Engineer: The target is a peptidoglycan-binding protein from Actinomycetes, or possibly one domain of it.

Target sequence: MRRLRVSAGLLVATAAMAVAGAPMAHASGNESPQYWNPICLAHGSQNWTVDGGTIPVPTEQLQYGNPYGTADCVEFLQALLGIPEDGSFGPQTNAAVRSFQQANLVRGYCGPVDGIVGPRTWFCLMAQN

Starting minibinder: SPEEKRARVALTRRLLAFVERRADELGIDLSDPKVKRAMMRAYVVYEELLEERGAEVLPSPDAPDDAPASAAQDEVFERYFAAMLEVLRAQ

In silico complex, binder last:
Amino acid sequence: MRRLRVSAGLLVATAAMAVAGAPMAHASGNESPQYWNPICLAHGSQNWTVDGGTIPVPTEQLQYGNPYGTADCVEFLQALLGIPEDGSFGPQTNAAVRSFQQANLVRGYCGPVDGIVGPRTWFCLMAQN
Amino acid sequence: SPEEKRARVALTRRLLAFVERRADELGIDLSDPKVKRAMMRAYVVYEELLEERGAEVLPSPDAPDDAPASAAQDEVFERYFAAMLEVLRAQ
Repeated sequence: MRRLRVSAGLLVATAAMAVAGAPMAHASGNESPQYWNPICLAHGSQNWTVDGGTIPVPTEQLQYGNPYGTADCVEFLQALLGIPEDGSFGPQTNAAVRSFQQANLVRGYCGPVDGIVGPRTWFCLMAQN
Repeated sequence: SPEEKRARVALTRRLLAFVERRADELGIDLSDPKVKRAMMRAYVVYEELLEERGAEVLPSPDAPDDAPASAAQDEVFERYFAAMLEVLRAQ
């Protein structure tokens, strides 16, 4: 919801920084170093551009039922989703991907709700924040 | 090639260790979203350096993370970190 409205915004927050209306998740929530992980990108990356923004996204496509993704990239995905980073694309990861895709469907460039993490879903996962 | 990918992964693990040490020395919080965004945007510089330097900087894929960095590897890490700081300051 907040993400759909402000792209992952939390709150119209506090005075100085939040006066700009960017409620960056103050959530130091899970103390997890997984917001960005260059190890996955070393397995292969491509530049992806949306709305004039370009970031390097993994070339690995991840999905349930086909374990050809590397554990490094599944862990990265799980970190971005805020779920346990066991390196296995199981039912919990699939549900989390679909929930993320559903929550971001209105943005139009984050991919369909199919549980498959391709460059569009990667972009939106990595660009949130 | 699988060997090249393993070498790139190994070098990138060393890069992350380098960044962690330098960020700690400078009091930079790597869990800060602004910093993570800067690390992501600077990754393009790292990829360009790997393409320019090629095998000169790629380690054996079996090399331990604590193996001494070559001068060429140190230069790549320093240039990446400088690019990351530049992006961070611009944010």

Analyst: The structures and binding outcomes here are all computed predictions, not measurements.

Engineer: Take V9T/R13L/E47M/Y80M. In the binder, Val9 packs against target Ala42 and His43, Arg13 contacts Ile39 and forms a salt bridge with Asp72, Glu47 hydrogen-bonds to Ser45, and Tyr80 grazes Trp36.

Analyst: This variant is predicted to weaken binding, so the starting design remains the reference. The binder shifts, with Thr9 and Leu13 meeting target Ala42 and Met47 meeting Asn47. Losing the salt bridge and binder Thr12's packing on target Pro38 and Ile39 may outweigh those gains.

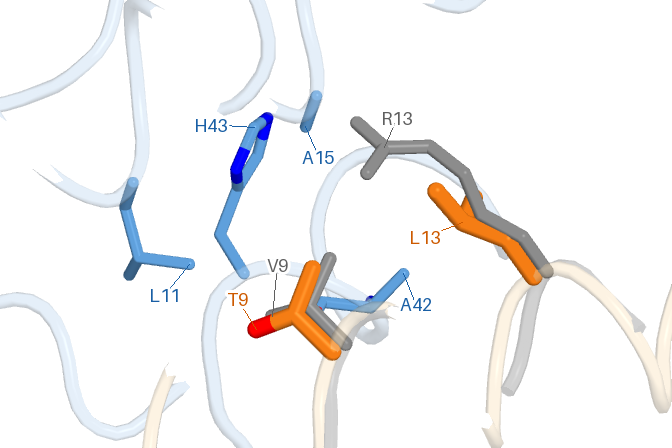
V9T and R13L near target Ala42 and His43, superimposed with old side chains in gray, new ones in orange and target residues in blue. Dashes in these pictures mark polar contacts in a single prediction; the text follows the consensus of the predictions, so the two can differ.

Engineer: What about R13K/S31R? Arg13 is on the binder's first helix, and Ser31, in a loop, just brushes target Tyr35.

Analyst: The pair is predicted to stabilize the complex greatly and becomes the reference. Lys13 keeps target Ile39 without the salt bridge, and Arg31 only skims Gln34 and Tyr35. The gain may come from the binder resettling: its Glu20 now packs on target Tyr35, Val44 on Thr54, and Glu47 hydrogen-bonds to Asn47. Neither mutation can be credited alone.

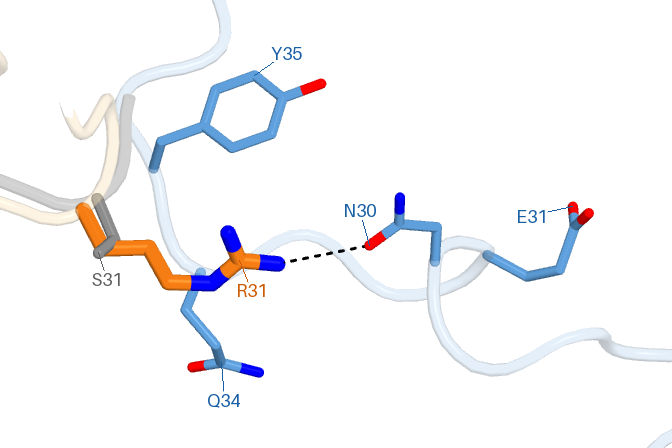
S31R beside target Gln34 and Tyr35.

Engineer: And A7S/K36P? Binder Ala7 has no lasting contact, while Lys36, on the second helix, lies against target Tyr35 and Trp36.

Analyst: Predicted binding is much weaker. Pro36 still touches both rings, but the binder moves, losing Glu20's packing on target Tyr35 and Val44's on Thr54. Proline cannot donate a backbone hydrogen bond and may distort the helix.

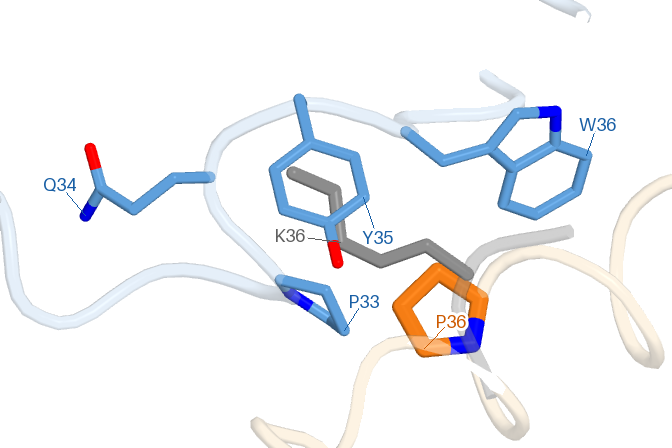
K36P beside target Tyr35 and Trp36.

Engineer: Suppose that same lysine changes in K36P/D74E. Asp74, on the binder's third helix, makes no steady contact.

Analyst: That is predicted to destabilize the complex. Pro36 touches target Trp36 and Asn129 but leaves Tyr35, and Glu74 touches nothing consistently. Proline is the shared suspect, though it is never tested alone.

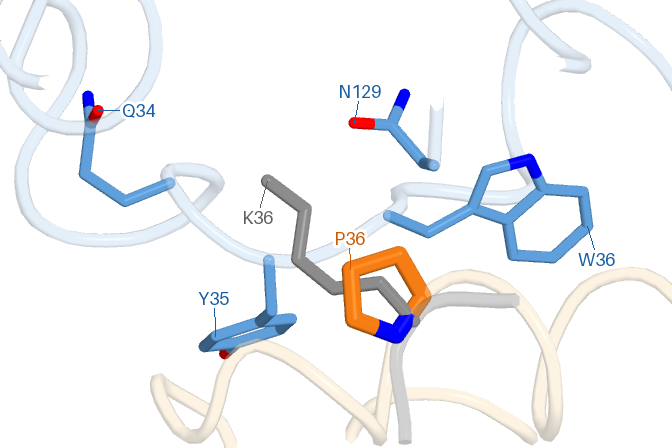
K36P with target Tyr35, Trp36 and Asn129.

Engineer: How about K36P/Y43W? Binder Tyr43, also on the second helix, sits among target Trp36, Pro38, Leu41 and Pro56 and hydrogen-bonds to the Ala42 backbone.

Analyst: A large loss of binding is predicted. Trp43 keeps that packing and hydrogen-bonds to target Ser45, but Pro36 hardly reaches the aromatic pair and binder Glu20 lets go of Tyr35. The proline looks the likelier cause.

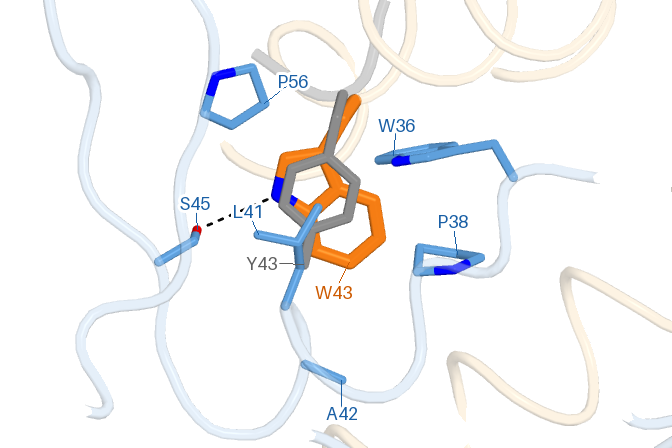
Y43W among target Trp36, Pro38, Leu41 and Pro56.

Engineer: Then R31S/Y43A, which changes the binder's lightly touching loop arginine and that same tyrosine?

Analyst: It is predicted to destabilize the complex severely, and no reliable binding mode emerges. Alanine probably leaves the ring's hydrophobic pocket empty, though the return to Ser31 may contribute.

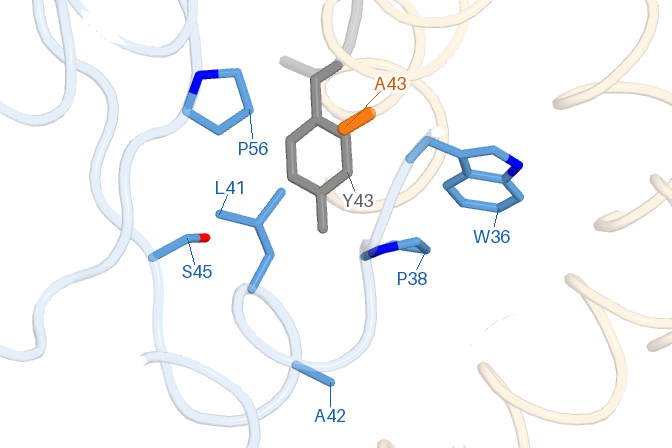
Y43A with target Trp36, Pro38, Leu41 and Pro56.

Engineer: Consider K13L/R37H/R41I/E47K. Binder Lys13 packs on target Ile39, Arg37 grazes Asn129, Arg41 grazes Gly53 and Thr54, and Glu47 hydrogen-bonds to Ser45 and Asn47.

Analyst: Binding is predicted to weaken sharply. The binder cannot be placed with confidence, so contacts cannot tell us which mutation matters.

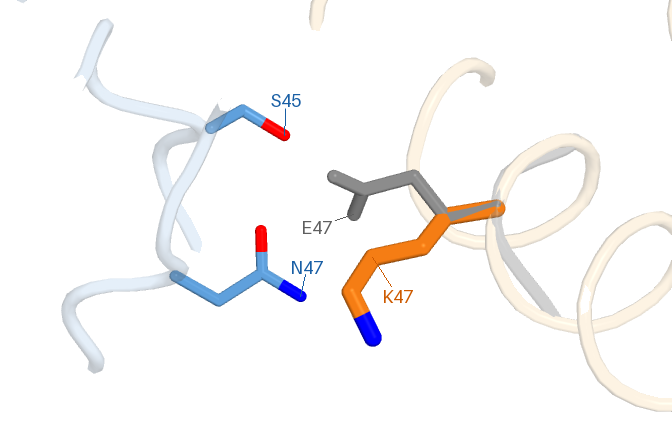
E47K, overlaid on the reference, near target Ser45 and Asn47.

Engineer: What of K5Y/T12V/E20F/M39L? On the binder's first helix, Lys5 touches target His43, Thr12 packs on Pro38, Ile39 and Ala42, and Glu20 hydrogen-bonds to Tyr35. On the second, Met39 meets Trp36.

Analyst: The complex is predicted to be far less stable, with no dependable arrangement. Four contact residues change shape together, and added hydrophobicity may not compensate for a poorer fit.

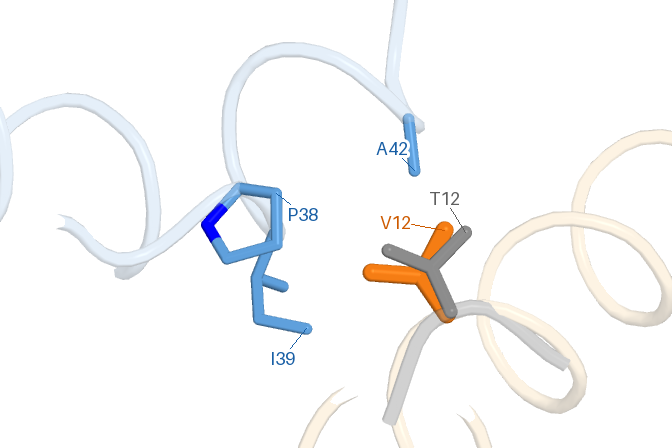
T12V, overlaid on the reference, near target Pro38, Ile39 and Ala42.

Engineer: And K5T/L30Y? Binder Lys5 rests on target His43, and Leu30, in the loop, rests on Tyr35.

Analyst: These are predicted to weaken binding considerably. Thr5 only brushes target Ala42 and His43, Tyr30 has no stable partner, and binder Glu20 loses Tyr35. A larger ring may not fit where leucine does.

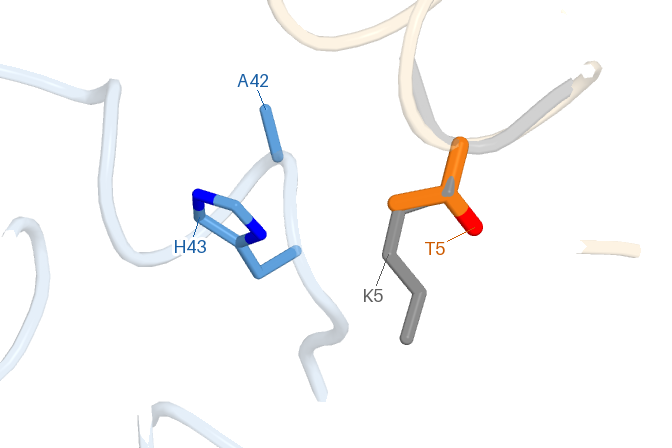
K5T, superimposed, near target Ala42 and His43.

Engineer: Take E20S/R31Q/K36M/Y43L. Binder Glu20, Arg31 and Lys36 all border target Tyr35, and Tyr43 fills the pocket beside Trp36.

Analyst: Strong destabilization is predicted, and the binder's position is uncertain. Shortening Glu20 and removing the Tyr43 ring could loosen both patches at once, but the effects cannot be separated.

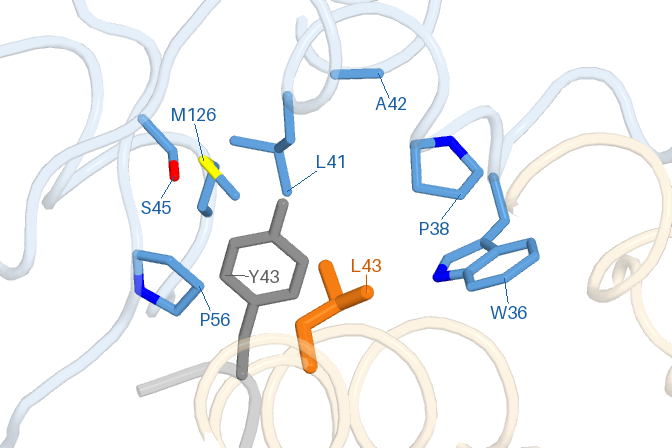
Y43L with target Trp36, Pro38, Leu41 and Pro56.

Engineer: How does L30W/R41S fare? Binder Leu30 packs on target Tyr35, while Arg41 on the second helix skims Gly53 and Thr54.

Analyst: Predicted binding falls steeply. Neither new residue holds a contact, binder Glu20 loses target Tyr35, and Tyr43 slips off Pro56. The resemblance to the L30Y variant suggests that bulk at position 30 disturbs this edge.

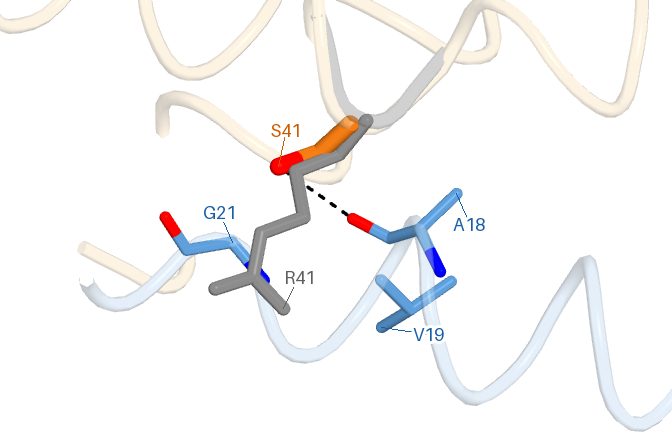
R41S, superimposed, with target Ala18, Val19 and Gly21.

Engineer: What about K5E/R41N, replacing the binder lysine on target His43 and the arginine near Thr54?

Analyst: Binding is predicted to stay about the same, and the reference stands. Glu5 packs on and hydrogen-bonds to target His43 but approaches the like-charged Glu60. Asn41 has no steady partner, and some second-helix contacts lapse. Gains and losses may cancel, and neither positive charge appears essential.

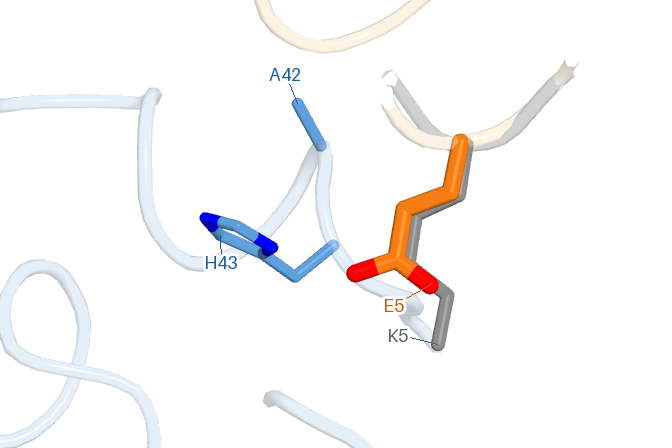
K5E, superimposed, near target Ala42 and His43.

Engineer: Now K5V/Y43W/V44I/D65E. Binder Lys5 touches target His43, Tyr43 occupies the pocket, Val44 packs on Thr54, and Asp65 lies in a loop without steady contacts.

Analyst: The set is predicted to strengthen binding and becomes the reference. Val5 keeps target His43. Trp43 retains the pocket contacts, adds packing on Ala42 and hydrogen-bonds to Ser45. Ile44 meets Pro56, Glu65 stays free, and binder Arg41 gains a hydrogen bond to the target's Thr54 backbone. Fuller hydrophobic packing is a plausible reason, though no mutation is isolated. The result also supports blaming proline in K36P/Y43W.

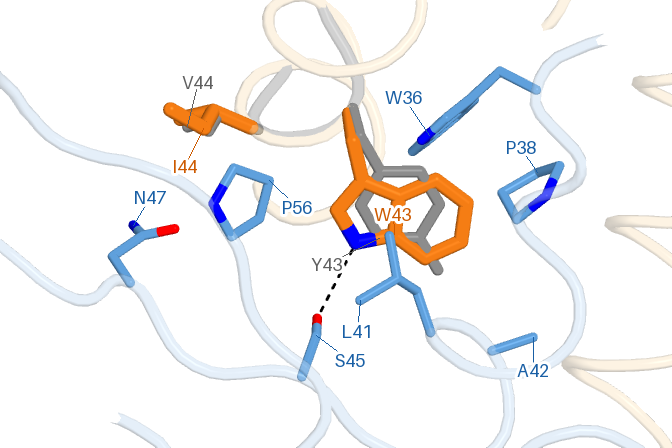
Y43W and V44I, superimposed, with target Trp36, Pro38, Ala42, Ser45 and Pro56.

Engineer: And P2E/E47K? Binder Pro2 has no regular partner, and Glu47 now hydrogen-bonds only to target Ser45.

Analyst: Predicted stability is essentially unchanged, so neither is kept. Glu2 makes no steady contact and Lys47 just grazes target Ser45. That hydrogen bond seems dispensable, as does binder Arg41's bond to Thr54, which also disappears.

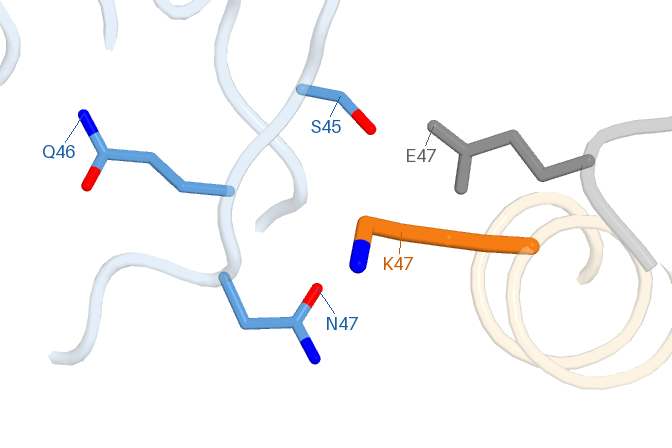
E47K near target Ser45 and Asn47.

Engineer: Consider E20K/L30I. Both binder residues pack on target Tyr35, and Glu20 also hydrogen-bonds to it.

Analyst: This is predicted to destabilize the complex markedly. Neither replacement holds on to the target. Lysine cannot accept a hydrogen bond as glutamate does, and isoleucine branches closer to the backbone than leucine, so either could spoil the fit around target Tyr35.

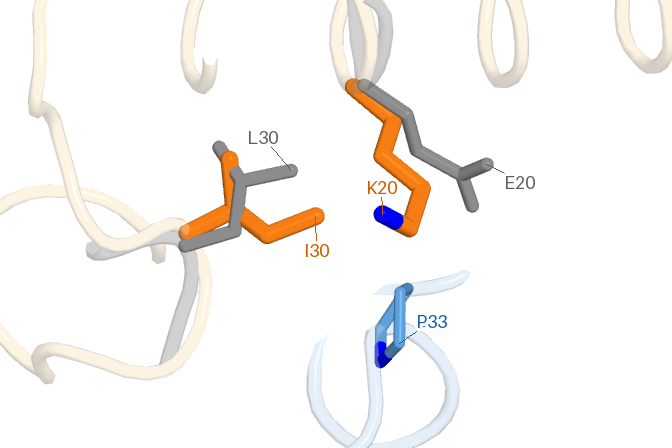
E20K and L30I, superimposed, with target Pro33.

Engineer: What happens with V5A/K36I? Binder Val5 packs on target His43, and Lys36 spans Tyr35 and Trp36.

Analyst: Weaker binding is predicted. Ala5 scarcely reaches the target, Ile36 keeps only Trp36, and binder Glu20 and Leu30 both lose Tyr35 as the binder shifts. Lysine's long, flexible chain may cover the two rings better than a branched one.

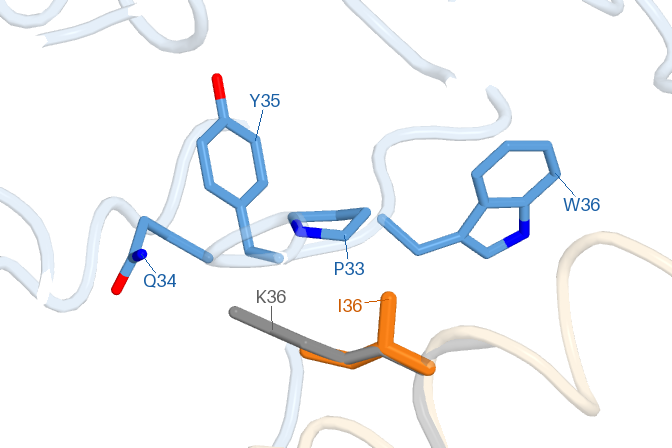
K36I, superimposed, beside target Tyr35 and Trp36.

Engineer: Take T12I/L16Y/R41E/Y80D. Binder Thr12 and Leu16 pack on target Pro38 and Ile39, with Thr12 also on Ala42. Arg41 hydrogen-bonds to the Thr54 backbone, and Tyr80 brushes Trp36.

Analyst: The variant is predicted to weaken binding greatly and yields no trustworthy placement. Larger residues may crowd the target's Pro38 and Ile39, and Asp80 might disturb the binder's own packing, but both ideas are conjecture.

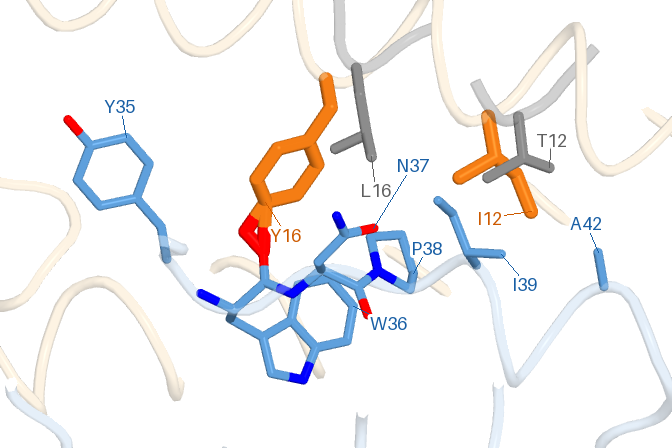
T12I and L16Y near target Pro38, Ile39 and Ala42.

Engineer: And R41L/A71P? Binder Arg41 has that bond to target Thr54, while Ala71 on the third helix has no steady contact.

Analyst: Together they are predicted to stabilize the complex, giving a new reference. Leu41 only grazes target Thr54 and Ile55, Pro71 makes no lasting contact, and binder Lys13 leaves Ile39. The contacts do not explain the gain.

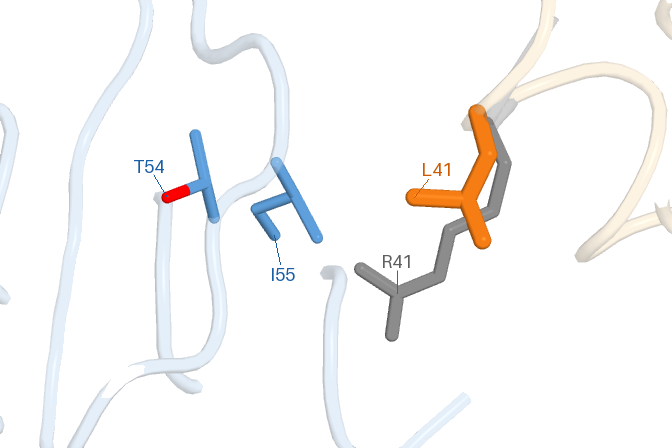
R41L near target Thr54 and Ile55.

Engineer: Which design is best overall?

Analyst: That last reference, which carries K5V/R13K/S31R/R41L/Y43W/V44I/D65E/A71P. It is predicted to bind far more strongly than the start, with a confidently modelled interface.

Final sequence: SPEEVRARVALTKRLLAFVERRADELGIDLRDPKVKRAMMLAWIVYEELLEERGAEVLPSPDAPEDAPASPAQDEVFERYFAAMLEVLRAQ

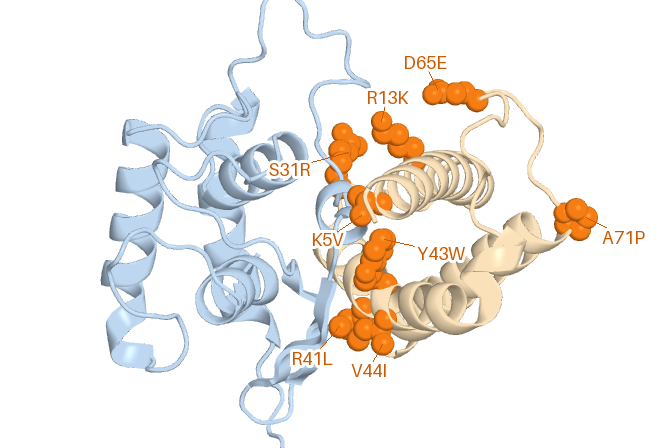
The final complex, with the target pale blue, the binder pale orange and side chains that differ from the start as orange spheres.

Engineer: So what does this target want from a binder?

Analyst: The predictions favor a large aromatic at binder position 43, filling the pocket formed by target Trp36, Pro38, Leu41 and Pro56. Hydrophobic Met39, Met40 and Ile44 support it, with Met40 also reaching target Ile55 and Met126.

They also favor surrounding target Tyr35 with the binder's Glu20, Leu30 and long-chained Lys36. Along the first helix, Val5, Val9, Thr12 and Leu16 supply small to medium side chains against target Pro38, Ile39, Ala42 and His43, while Arg8 hydrogen-bonds to the backbone there. Binder positions 5, 41 and 47 appear more tolerant.

Avoid proline at binder position 36, bulky rings at 30, losing the ring at 43, and changes that pull away from target Tyr35. Since every variant combines mutations, these preferences remain inferences.